A binder for this site on a Bacillus ArpU family transcriptional regulator had to solve a mixed chemical problem: covering aromatic and aliphatic side chains spread over helices and loops, while accommodating the glutamates, lysines and arginines among them.

Target sequence: MNQLSFFTYVGEKEIRPFVIEELKKYKVLRVRFQNQQERMEIGADILFPELRKIDAHELKYRQLHRAFEHALDREEQQILEMKYMSATELNDDYIYTVLGMKRGKFYRKRKSGILNFATALEMI

Starting design, a 65-residue minibinder: DSESESESSERRLIRLVELSWKLQRKLIVVRHLKRKHPADAAKFEKMEREILREMRRVKRLAANQ

This is the structural model for those sequences.
Amino acid sequence: MNQLSFFTYVGEKEIRPFVIEELKKYKVLRVRFQNQQERMEIGADILFPELRKIDAHELKYRQLHRAFEHALDREEQQILEMKYMSATELNDDYIYTVLGMKRGKFYRKRKSGILNFATALEMI
Amino acid sequence: DSESESESSERRLIRLVELSWKLQRKLIVVRHLKRKHPADAAKFEKMEREILREMRRVKRLAANQ
């Protein structure tokens, strides 16, 4: 099946749960990365050289971070962060009001953000 | 020209691990589509076999690092 035929089967609705799962992983790995950066700032990795070996969680964070930062525009980033990566579930109406965005634009940007993130991770 | 063999091998391994994760994500999506579209299962089974073949290739290349 070629890529064009694959896109016939995969709309945003079909891919959305898989993207949400990756965004939730990204949220958690970001905290882990921040904690690692704090340890490096206090010299913990100098005292424990074994912490400098390849860390698969850091590598996965870096892969997801590149996709989030470079495949999405600012509005897409803001929507996905507030909707899928916040500590509490936020309603769509609250999100687009806070962002100063019309309802139609919000749903277009949420859709394009989901598809762009999925594409960057080669899900589609 | 100061790159060591160890650093080059590490970069290749990192690239292979990242590719493995991309293939795993694609595999999960293809398996989902196979379940959702049984009339087209043969097409998705072909894609699944191709992805699994690539994952085995990546595993062999990583083992040689």

All structures and binding outcomes here came from prediction, and none was measured.

The binder's first helix supplied most of the starting interface. Its Ile14, Val17 and Trp21 gathered around target Leu59, its Arg25 paired with target Glu22, and its Ile28, Val29 and His32 covered target Phe18. The following loop and second helix reached target Met1, Phe6 and Tyr9. Each step mutated the best design so far, called the reference.

## Step 1: positions 4, 17 and 28

Mutating serine 4 to threonine, valine 17 to isoleucine and isoleucine 28 to lysine gave a predicted gain, and all three were carried forward. Binder Lys28 still lay against target Phe18 and added a salt bridge to target Glu21, although near the target's positive Lys25. Lysine's hydrocarbon stem and charged tip plausibly suited this boundary, but its contribution was not isolated. Binder Ile17 stayed on target Leu59, and position 4 remained outside the interface.

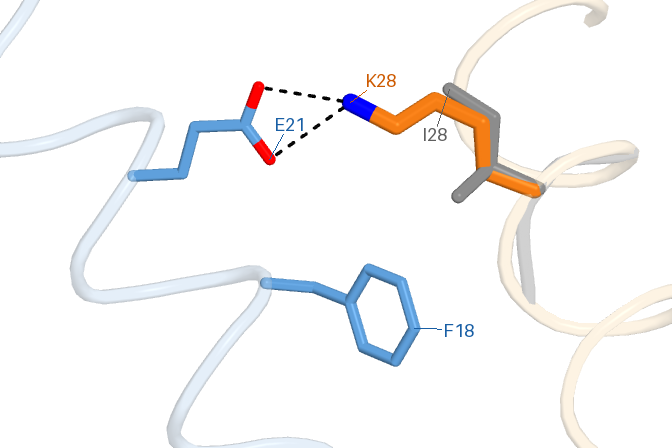
Isoleucine 28 (gray) to lysine (orange), with target Phe18 and Glu21 in blue. Each close-up shows one of several predicted models, with close polar atoms joined by dashes; the text follows the consensus of the predictions, so the two can differ.

## Step 2: positions 22, 28 and 36

Lysine 22 to isoleucine, lysine 28 to phenylalanine and lysine 36 to arginine were together predicted to be deleterious. The binder lost its salt bridges to target Glu122, Glu21 and Glu14, respectively, which probably mattered. Even binder Arg36, though still positive, only grazed its partner.

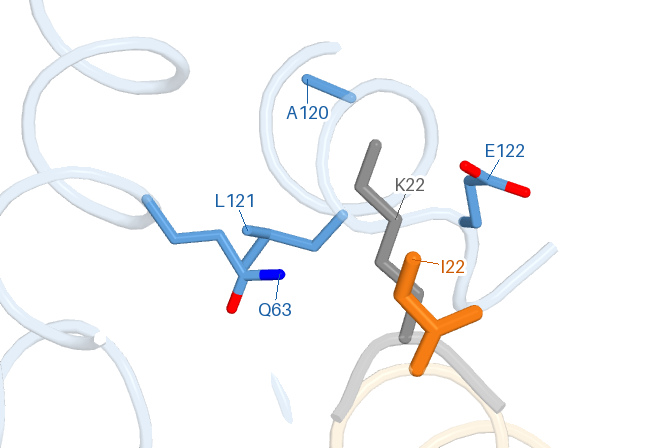
Lysine 22 to isoleucine, beside target Leu121 and Glu122.

## Step 3: positions 17, 25 and 36

Isoleucine 17 to tyrosine, arginine 25 to tyrosine and lysine 36 to methionine produced a large predicted loss. Binder Tyr25 hydrogen-bonded to target Glu22 and Lys60, but lacked arginine's salt bridge and its bond to target Gln63. Binder Met36 left target Glu14, while binder Tyr17 stayed on target Leu59. The new hydrogen bonds may have been poor compensation for the charge pairs.

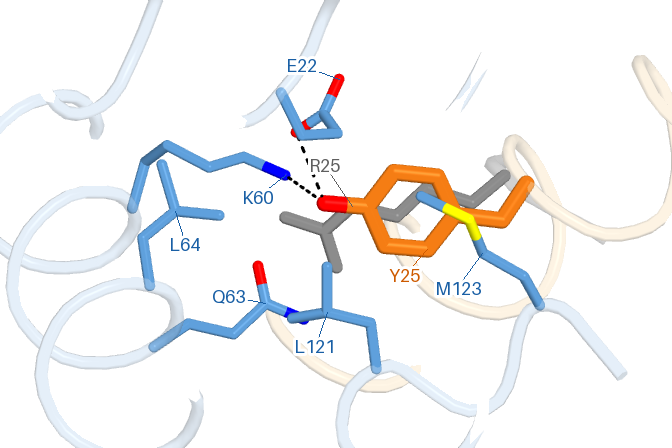
Arginine 25 to tyrosine, with target Glu22, Lys60 and Gln63.

## Step 4: positions 25 and 47

With arginine 25 to isoleucine and methionine 47 to glutamine, the design was expected to be a much weaker binder. Binder Ile25 touched target Glu22 and Met123 but had no polar group to offer. Binder Gln47 gave up most of methionine's contact with target Met1 and Phe6, so two separate patches may have suffered.

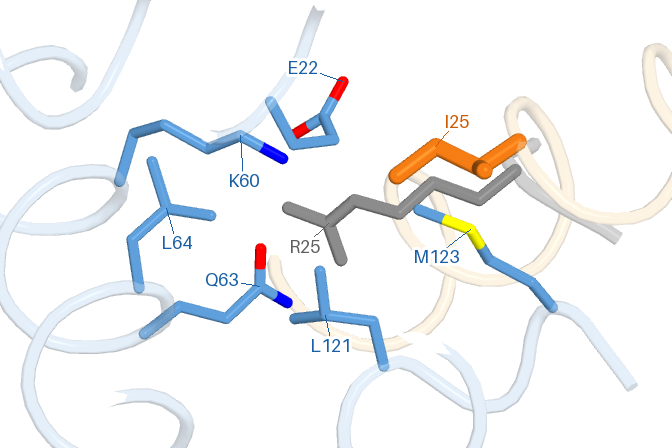
Arginine 25 to isoleucine, with target Glu22, Gln63 and Met123.

## Step 5: positions 22 and 25

Lysine 22 to leucine with arginine 25 to isoleucine was inferior by the score. Binder Leu22 traded its salt bridge for broader contact across target Gln63, Leu121 and Glu122. Binder Ile25 again lacked the polar links to target Glu22 and Gln63, and the extra packing apparently could not cover these losses.

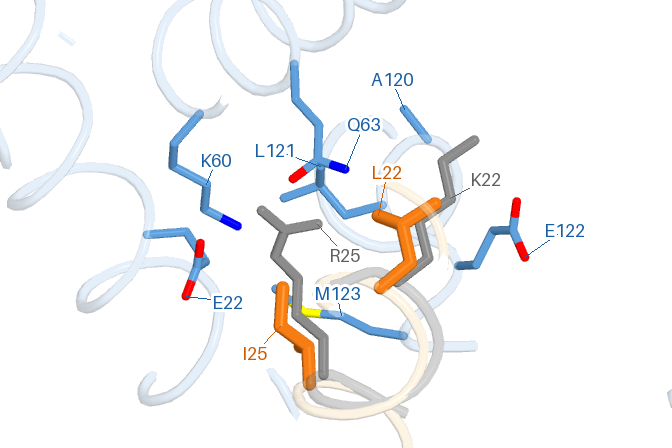
Arginine 25 to isoleucine and lysine 22 to leucine, near target Glu22, Leu121 and Glu122.

## Step 6: positions 25, 26 and 44

Arginine 25 to alanine, lysine 26 to arginine and phenylalanine 44 to tyrosine were predicted to destabilize the complex greatly. The binder's small Ala25 reached only target Met123, and its Tyr44 merely brushed target Tyr9. Binder Arg26 gained a salt bridge to target Glu122 and a hydrogen bond to that residue's backbone, seemingly too little in return.

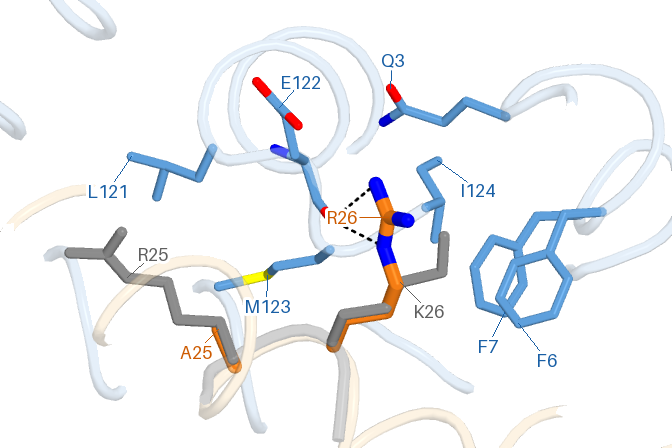
Lysine 26 to arginine and arginine 25 to alanine, near target Glu122 and Met123.

## Step 7: positions 22, 25 and 44

Combining lysine 22 to leucine, arginine 25 to alanine and phenylalanine 44 to tyrosine brought a large predicted loss. Binder Leu22 sat as in step 5, and binder Tyr44 shifted onto target Phe6. Unlike isoleucine, binder Ala25 did not even touch target Glu22. Either that gap or the tyrosine could have deepened the loss.

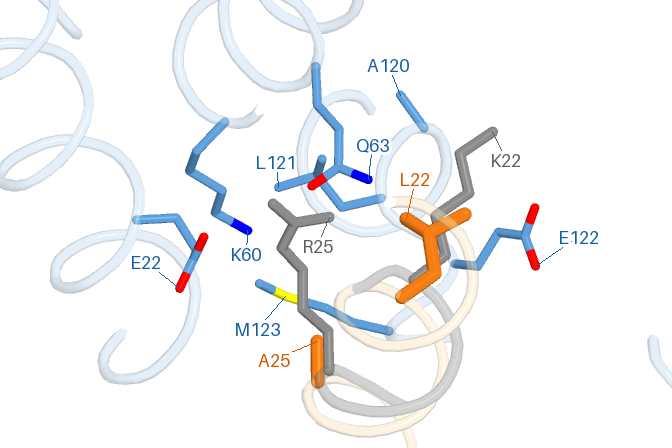
Arginine 25 to alanine and lysine 22 to leucine, with target Glu22, Leu121 and Met123.

## Step 8: positions 18, 26 and 28

Glutamate 18 to arginine, lysine 26 to glutamate and lysine 28 to arginine were predicted to be strongly deleterious. Binder Arg18 faced target Arg66, replacing a salt bridge with likely repulsion. Binder Glu26 moved from target Met123 toward target Met1, while binder Arg28 preserved the pairing with target Glu21. The charge reversals were therefore the likelier culprits.

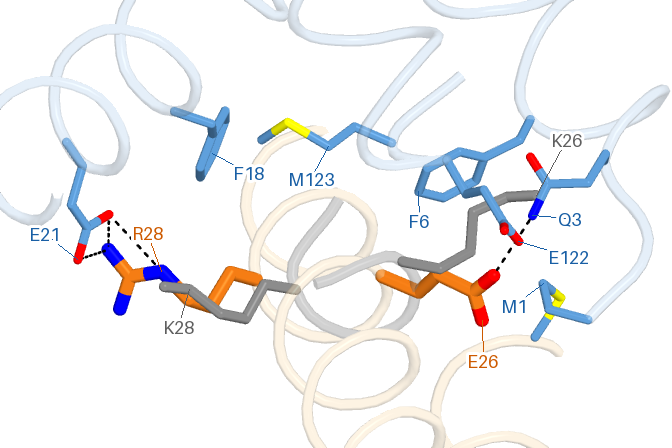
Lysine 28 to arginine and lysine 26 to glutamate, with target Met1, Phe6, Phe18 and Glu21.

## Step 9: positions 10 and 22

After glutamate 10 to arginine and lysine 22 to leucine, the design was expected to be a stronger binder, and it became the reference. Binder Arg10 kept contact with target Ile54 and added a hydrogen bond to the backbone of target Arg52. Binder Leu22, this time alongside an intact Arg25, rested on target Leu121 and Glu122. Nonpolar contact may have repaid the lost salt bridge, though either mutation could have driven the gain.

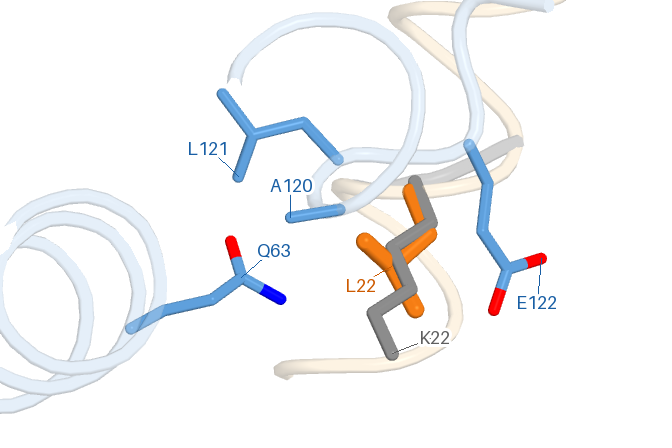
Lysine 22 to leucine, beside target Leu121 and Glu122.

## Step 10: positions 10 and 33

Arginine 10 to isoleucine and leucine 33 to tyrosine led to a predicted loss. Binder Ile10 could not make the hydrogen bond to the target backbone. Binder Tyr33 bonded to target Glu14 but abandoned target Phe6 and Tyr9, suggesting that leucine fitted that aromatic patch better.

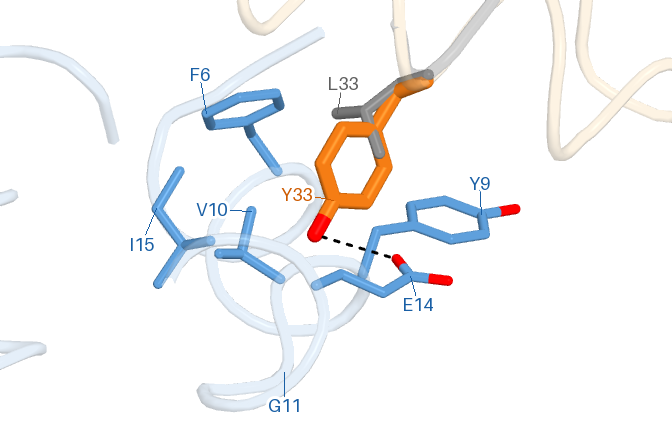
Leucine 33 to tyrosine, among target Phe6, Tyr9, Val10 and Glu14.

## Step 11: positions 25, 47 and 62

Arginine 25 to isoleucine, methionine 47 to glutamine and alanine 62 to methionine were predicted to destabilize the complex. As in step 4, the salt bridge to target Glu22 vanished and contact with target Met1 and Phe6 dwindled. These were the probable causes, since binder Met62 made no lasting contact with the target.

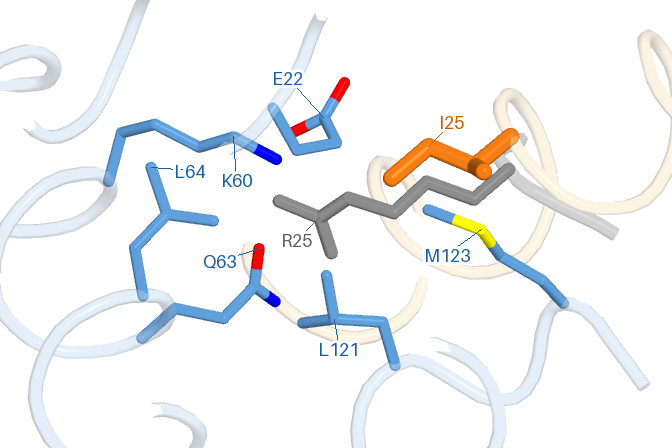
Arginine 25 to isoleucine, near target Glu22, Leu121 and Met123.

## Step 12: positions 21, 29 and 36

The design carrying tryptophan 21 to tyrosine, valine 29 to alanine and lysine 36 to valine was far inferior by the score. Binder Ala29 lost target Phe18 and scarcely reached target Ile15 and Met123, probably leaving a hydrophobic patch underfilled. Binder Tyr21 stayed on target Leu59 and Lys60 and bonded to the backbone of target Ala56. Binder position 36 was marginal before and after.

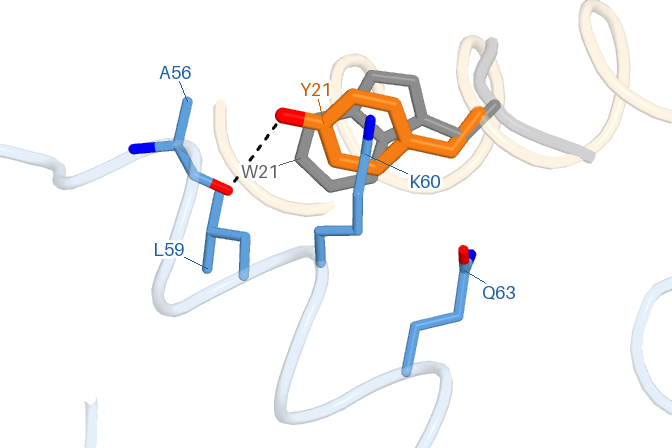
Tryptophan 21 to tyrosine, with target Ala56, Leu59 and Lys60.

## Step 13: positions 21, 25 and 47

Tryptophan 21 to phenylalanine, arginine 25 to alanine and methionine 47 to glutamine were predicted to be roughly neutral, and the reference stood. Binder Phe21 kept tryptophan's contacts and added target Gln63, while binder Ala25 and Gln47 shed contacts as before. Phenylalanine may have compensated, but the contacts did not really explain why losing the arginine was tolerated here.

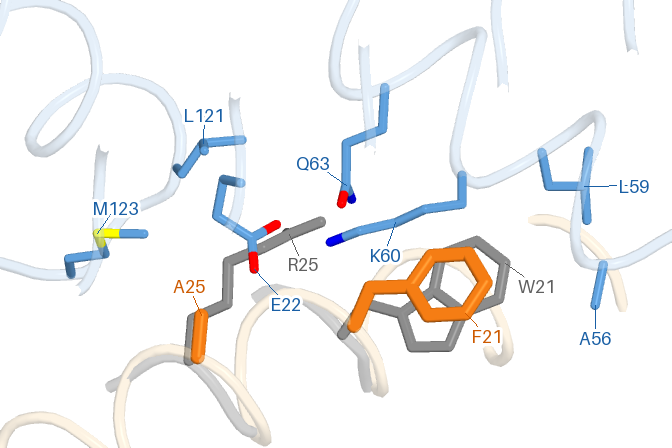
Tryptophan 21 to phenylalanine and arginine 25 to alanine, with target Glu22, Leu59 and Gln63.

## Step 14: positions 30 and 50

Valine 30 to leucine and glutamate 50 to glutamine caused a large predicted loss. Binder Leu30 met target Phe6 more fully, and position 50 stayed off the interface. Elsewhere, hydrogen bonds from binder Arg10 and Glu18 disappeared, others formed near the target's C-terminus, and binder Arg25 approached the target's positive Lys60. The helix may have shifted, although the cause was unclear.

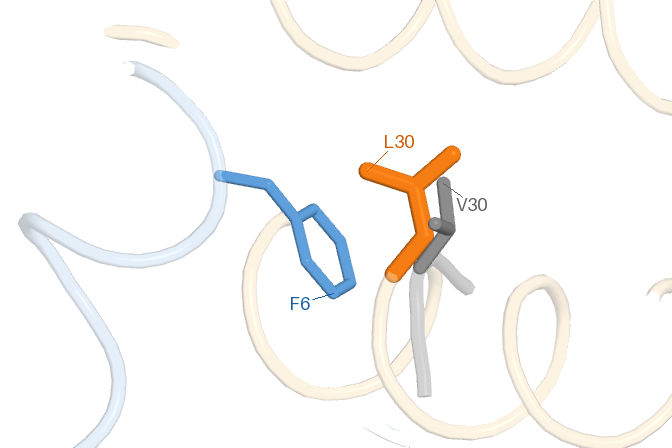
Valine 30 to leucine, beside target Phe6.

## Step 15: positions 22 and 40

With leucine 22 to valine and aspartate 40 to phenylalanine, a much weaker binder was expected. The binder's shorter Val22 no longer reached target Leu121, just as the similarly branched isoleucine had missed it in step 2. Binder Phe40 touched target Tyr9 but could not hydrogen-bond to it. Both reach and polarity plausibly counted.

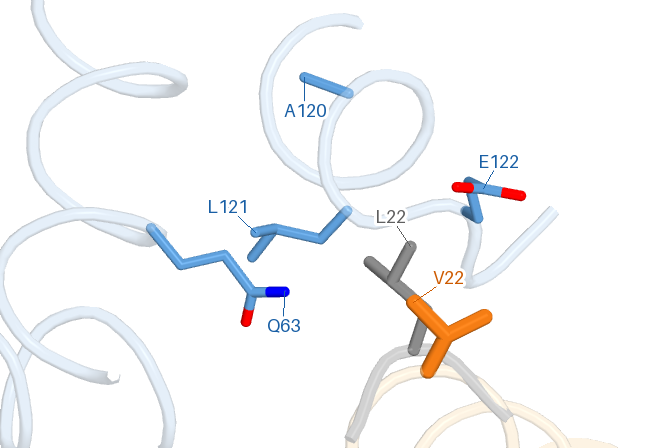
Leucine 22 to valine, near target Leu121 and Glu122.

## Step 16: positions 37 and 44

Histidine 37 to leucine and phenylalanine 44 to glutamine were predicted to be deleterious. Both original binder rings had rested against target Tyr9, and neither replacement held any contact. Uncovering that tyrosine probably contributed, as may the loss of the distant salt bridge between binder Arg25 and target Glu22.

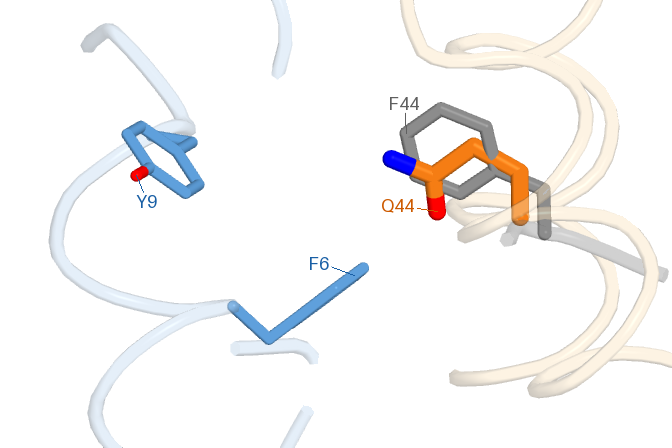
Phenylalanine 44 to glutamine, with target Phe6 and Tyr9.

## Step 17: positions 22 and 44

Leucine 22 to tyrosine with phenylalanine 44 to tryptophan was about level by the score and was not kept. Binder Tyr22 added target Gln63, and binder Trp44 spread over target Met1, Phe6 and Tyr9, while binder Leu33 slipped off that tyrosine. Larger rings seemed to fit, but wider contact brought no clear predicted benefit.

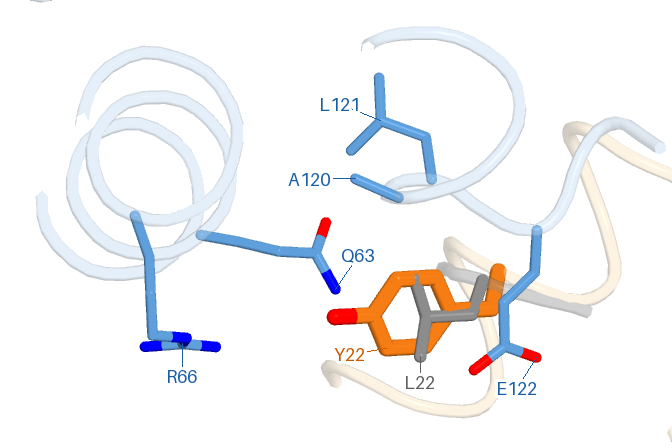
Leucine 22 to tyrosine, with target Gln63, Leu121 and Glu122.

## Step 18: positions 18 and 30

Glutamate 18 to arginine and valine 30 to isoleucine resulted in a predicted loss. Binder Arg18 again set a positive charge beside target Arg66, supporting the repulsion inferred in step 8. Binder Ile30 leaned more fully on target Phe6, but added bulk there had also accompanied a loss in step 14, so it could have shared the blame.

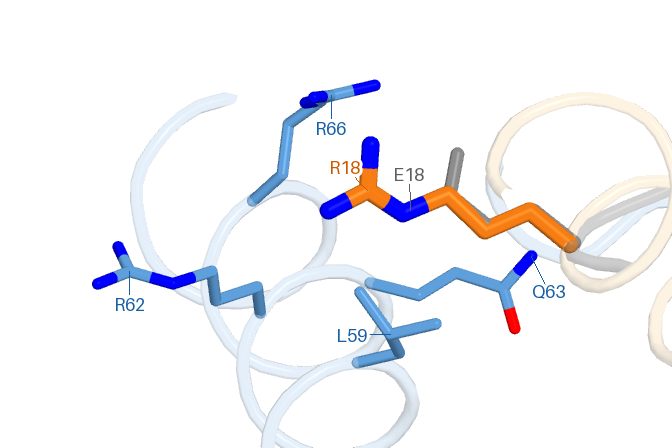
Glutamate 18 to arginine, near target Gln63 and Arg66.

## Step 19: positions 14, 25 and 28

Isoleucine 14 to threonine, arginine 25 to phenylalanine and lysine 28 to asparagine were predicted to destabilize the complex severely. Binder Thr14 lost target Ile54, and binder Phe25 turned toward target Ile15 and Phe18. With binder Asn28 also uncharged, the salt bridges to target Glu21 and Glu22 were both gone, probably a substantial cost.

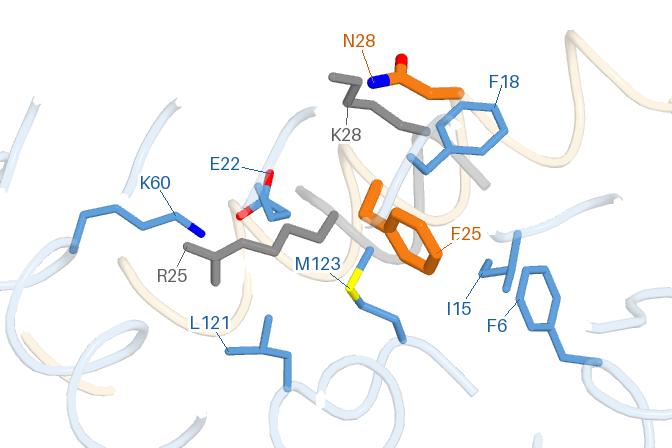
Arginine 25 to phenylalanine and lysine 28 to asparagine, with target Ile15, Phe18 and Glu22.

## The resulting design

The best design overall was the reference from step 9. It carried serine 4 to threonine, glutamate 10 to arginine, valine 17 to isoleucine, lysine 22 to leucine and isoleucine 28 to lysine. It was expected to be a much stronger binder than the start, and its interface was modelled with confidence.

Final sequence: DSETESESSRRRLIRLIELSWLLQRKLKVVRHLKRKHPADAAKFEKMEREILREMRRVKRLAANQ

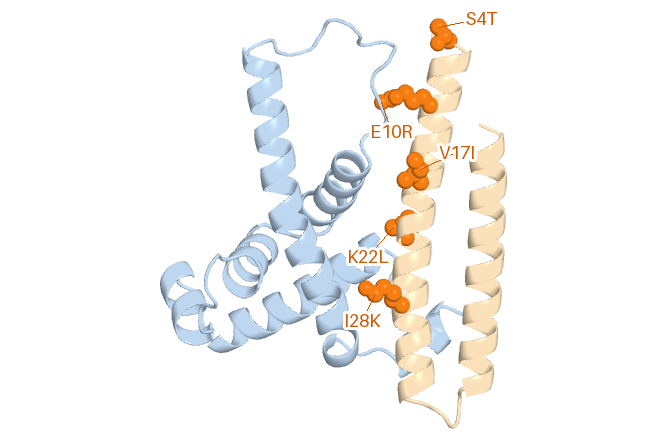
The final complex, with the target pale blue, the binder pale orange and side chains that differ from the start as orange spheres.

## What this target asked of a binder

Because mutations always came in groups, preferences at single positions remained inferences. The predictions favored a hydrophobic stripe along the binder's first helix: Ile14, Ile17 and an aromatic residue at 21 around target Leu59, a side chain at 22 able to reach target Leu121, Val29 against target Ile15 and Phe18, and Leu33 against target Phe6 and Val10. Beyond it, they favored binder His37, a hydrogen-bonding Asp40 and a ring at 44 around target Tyr9, with binder Met47 covering target Met1 and Phe6.

Around that stripe, the predictions favored matched polar partners: binder Arg10 with the backbone of target Arg52, binder Glu18 with target Arg66, binder Arg25 with target Glu22, and binder Lys28 with target Glu21. Replacing binder Arg25 accompanied a predicted loss in every design except the one with Phe21. The other binder changes to avoid, by these predictions, were a positive charge at 18, an uncharged residue at 28, valine or isoleucine at 22, a smaller side chain at 29, extra bulk at 30, and removal of the rings around target Tyr9.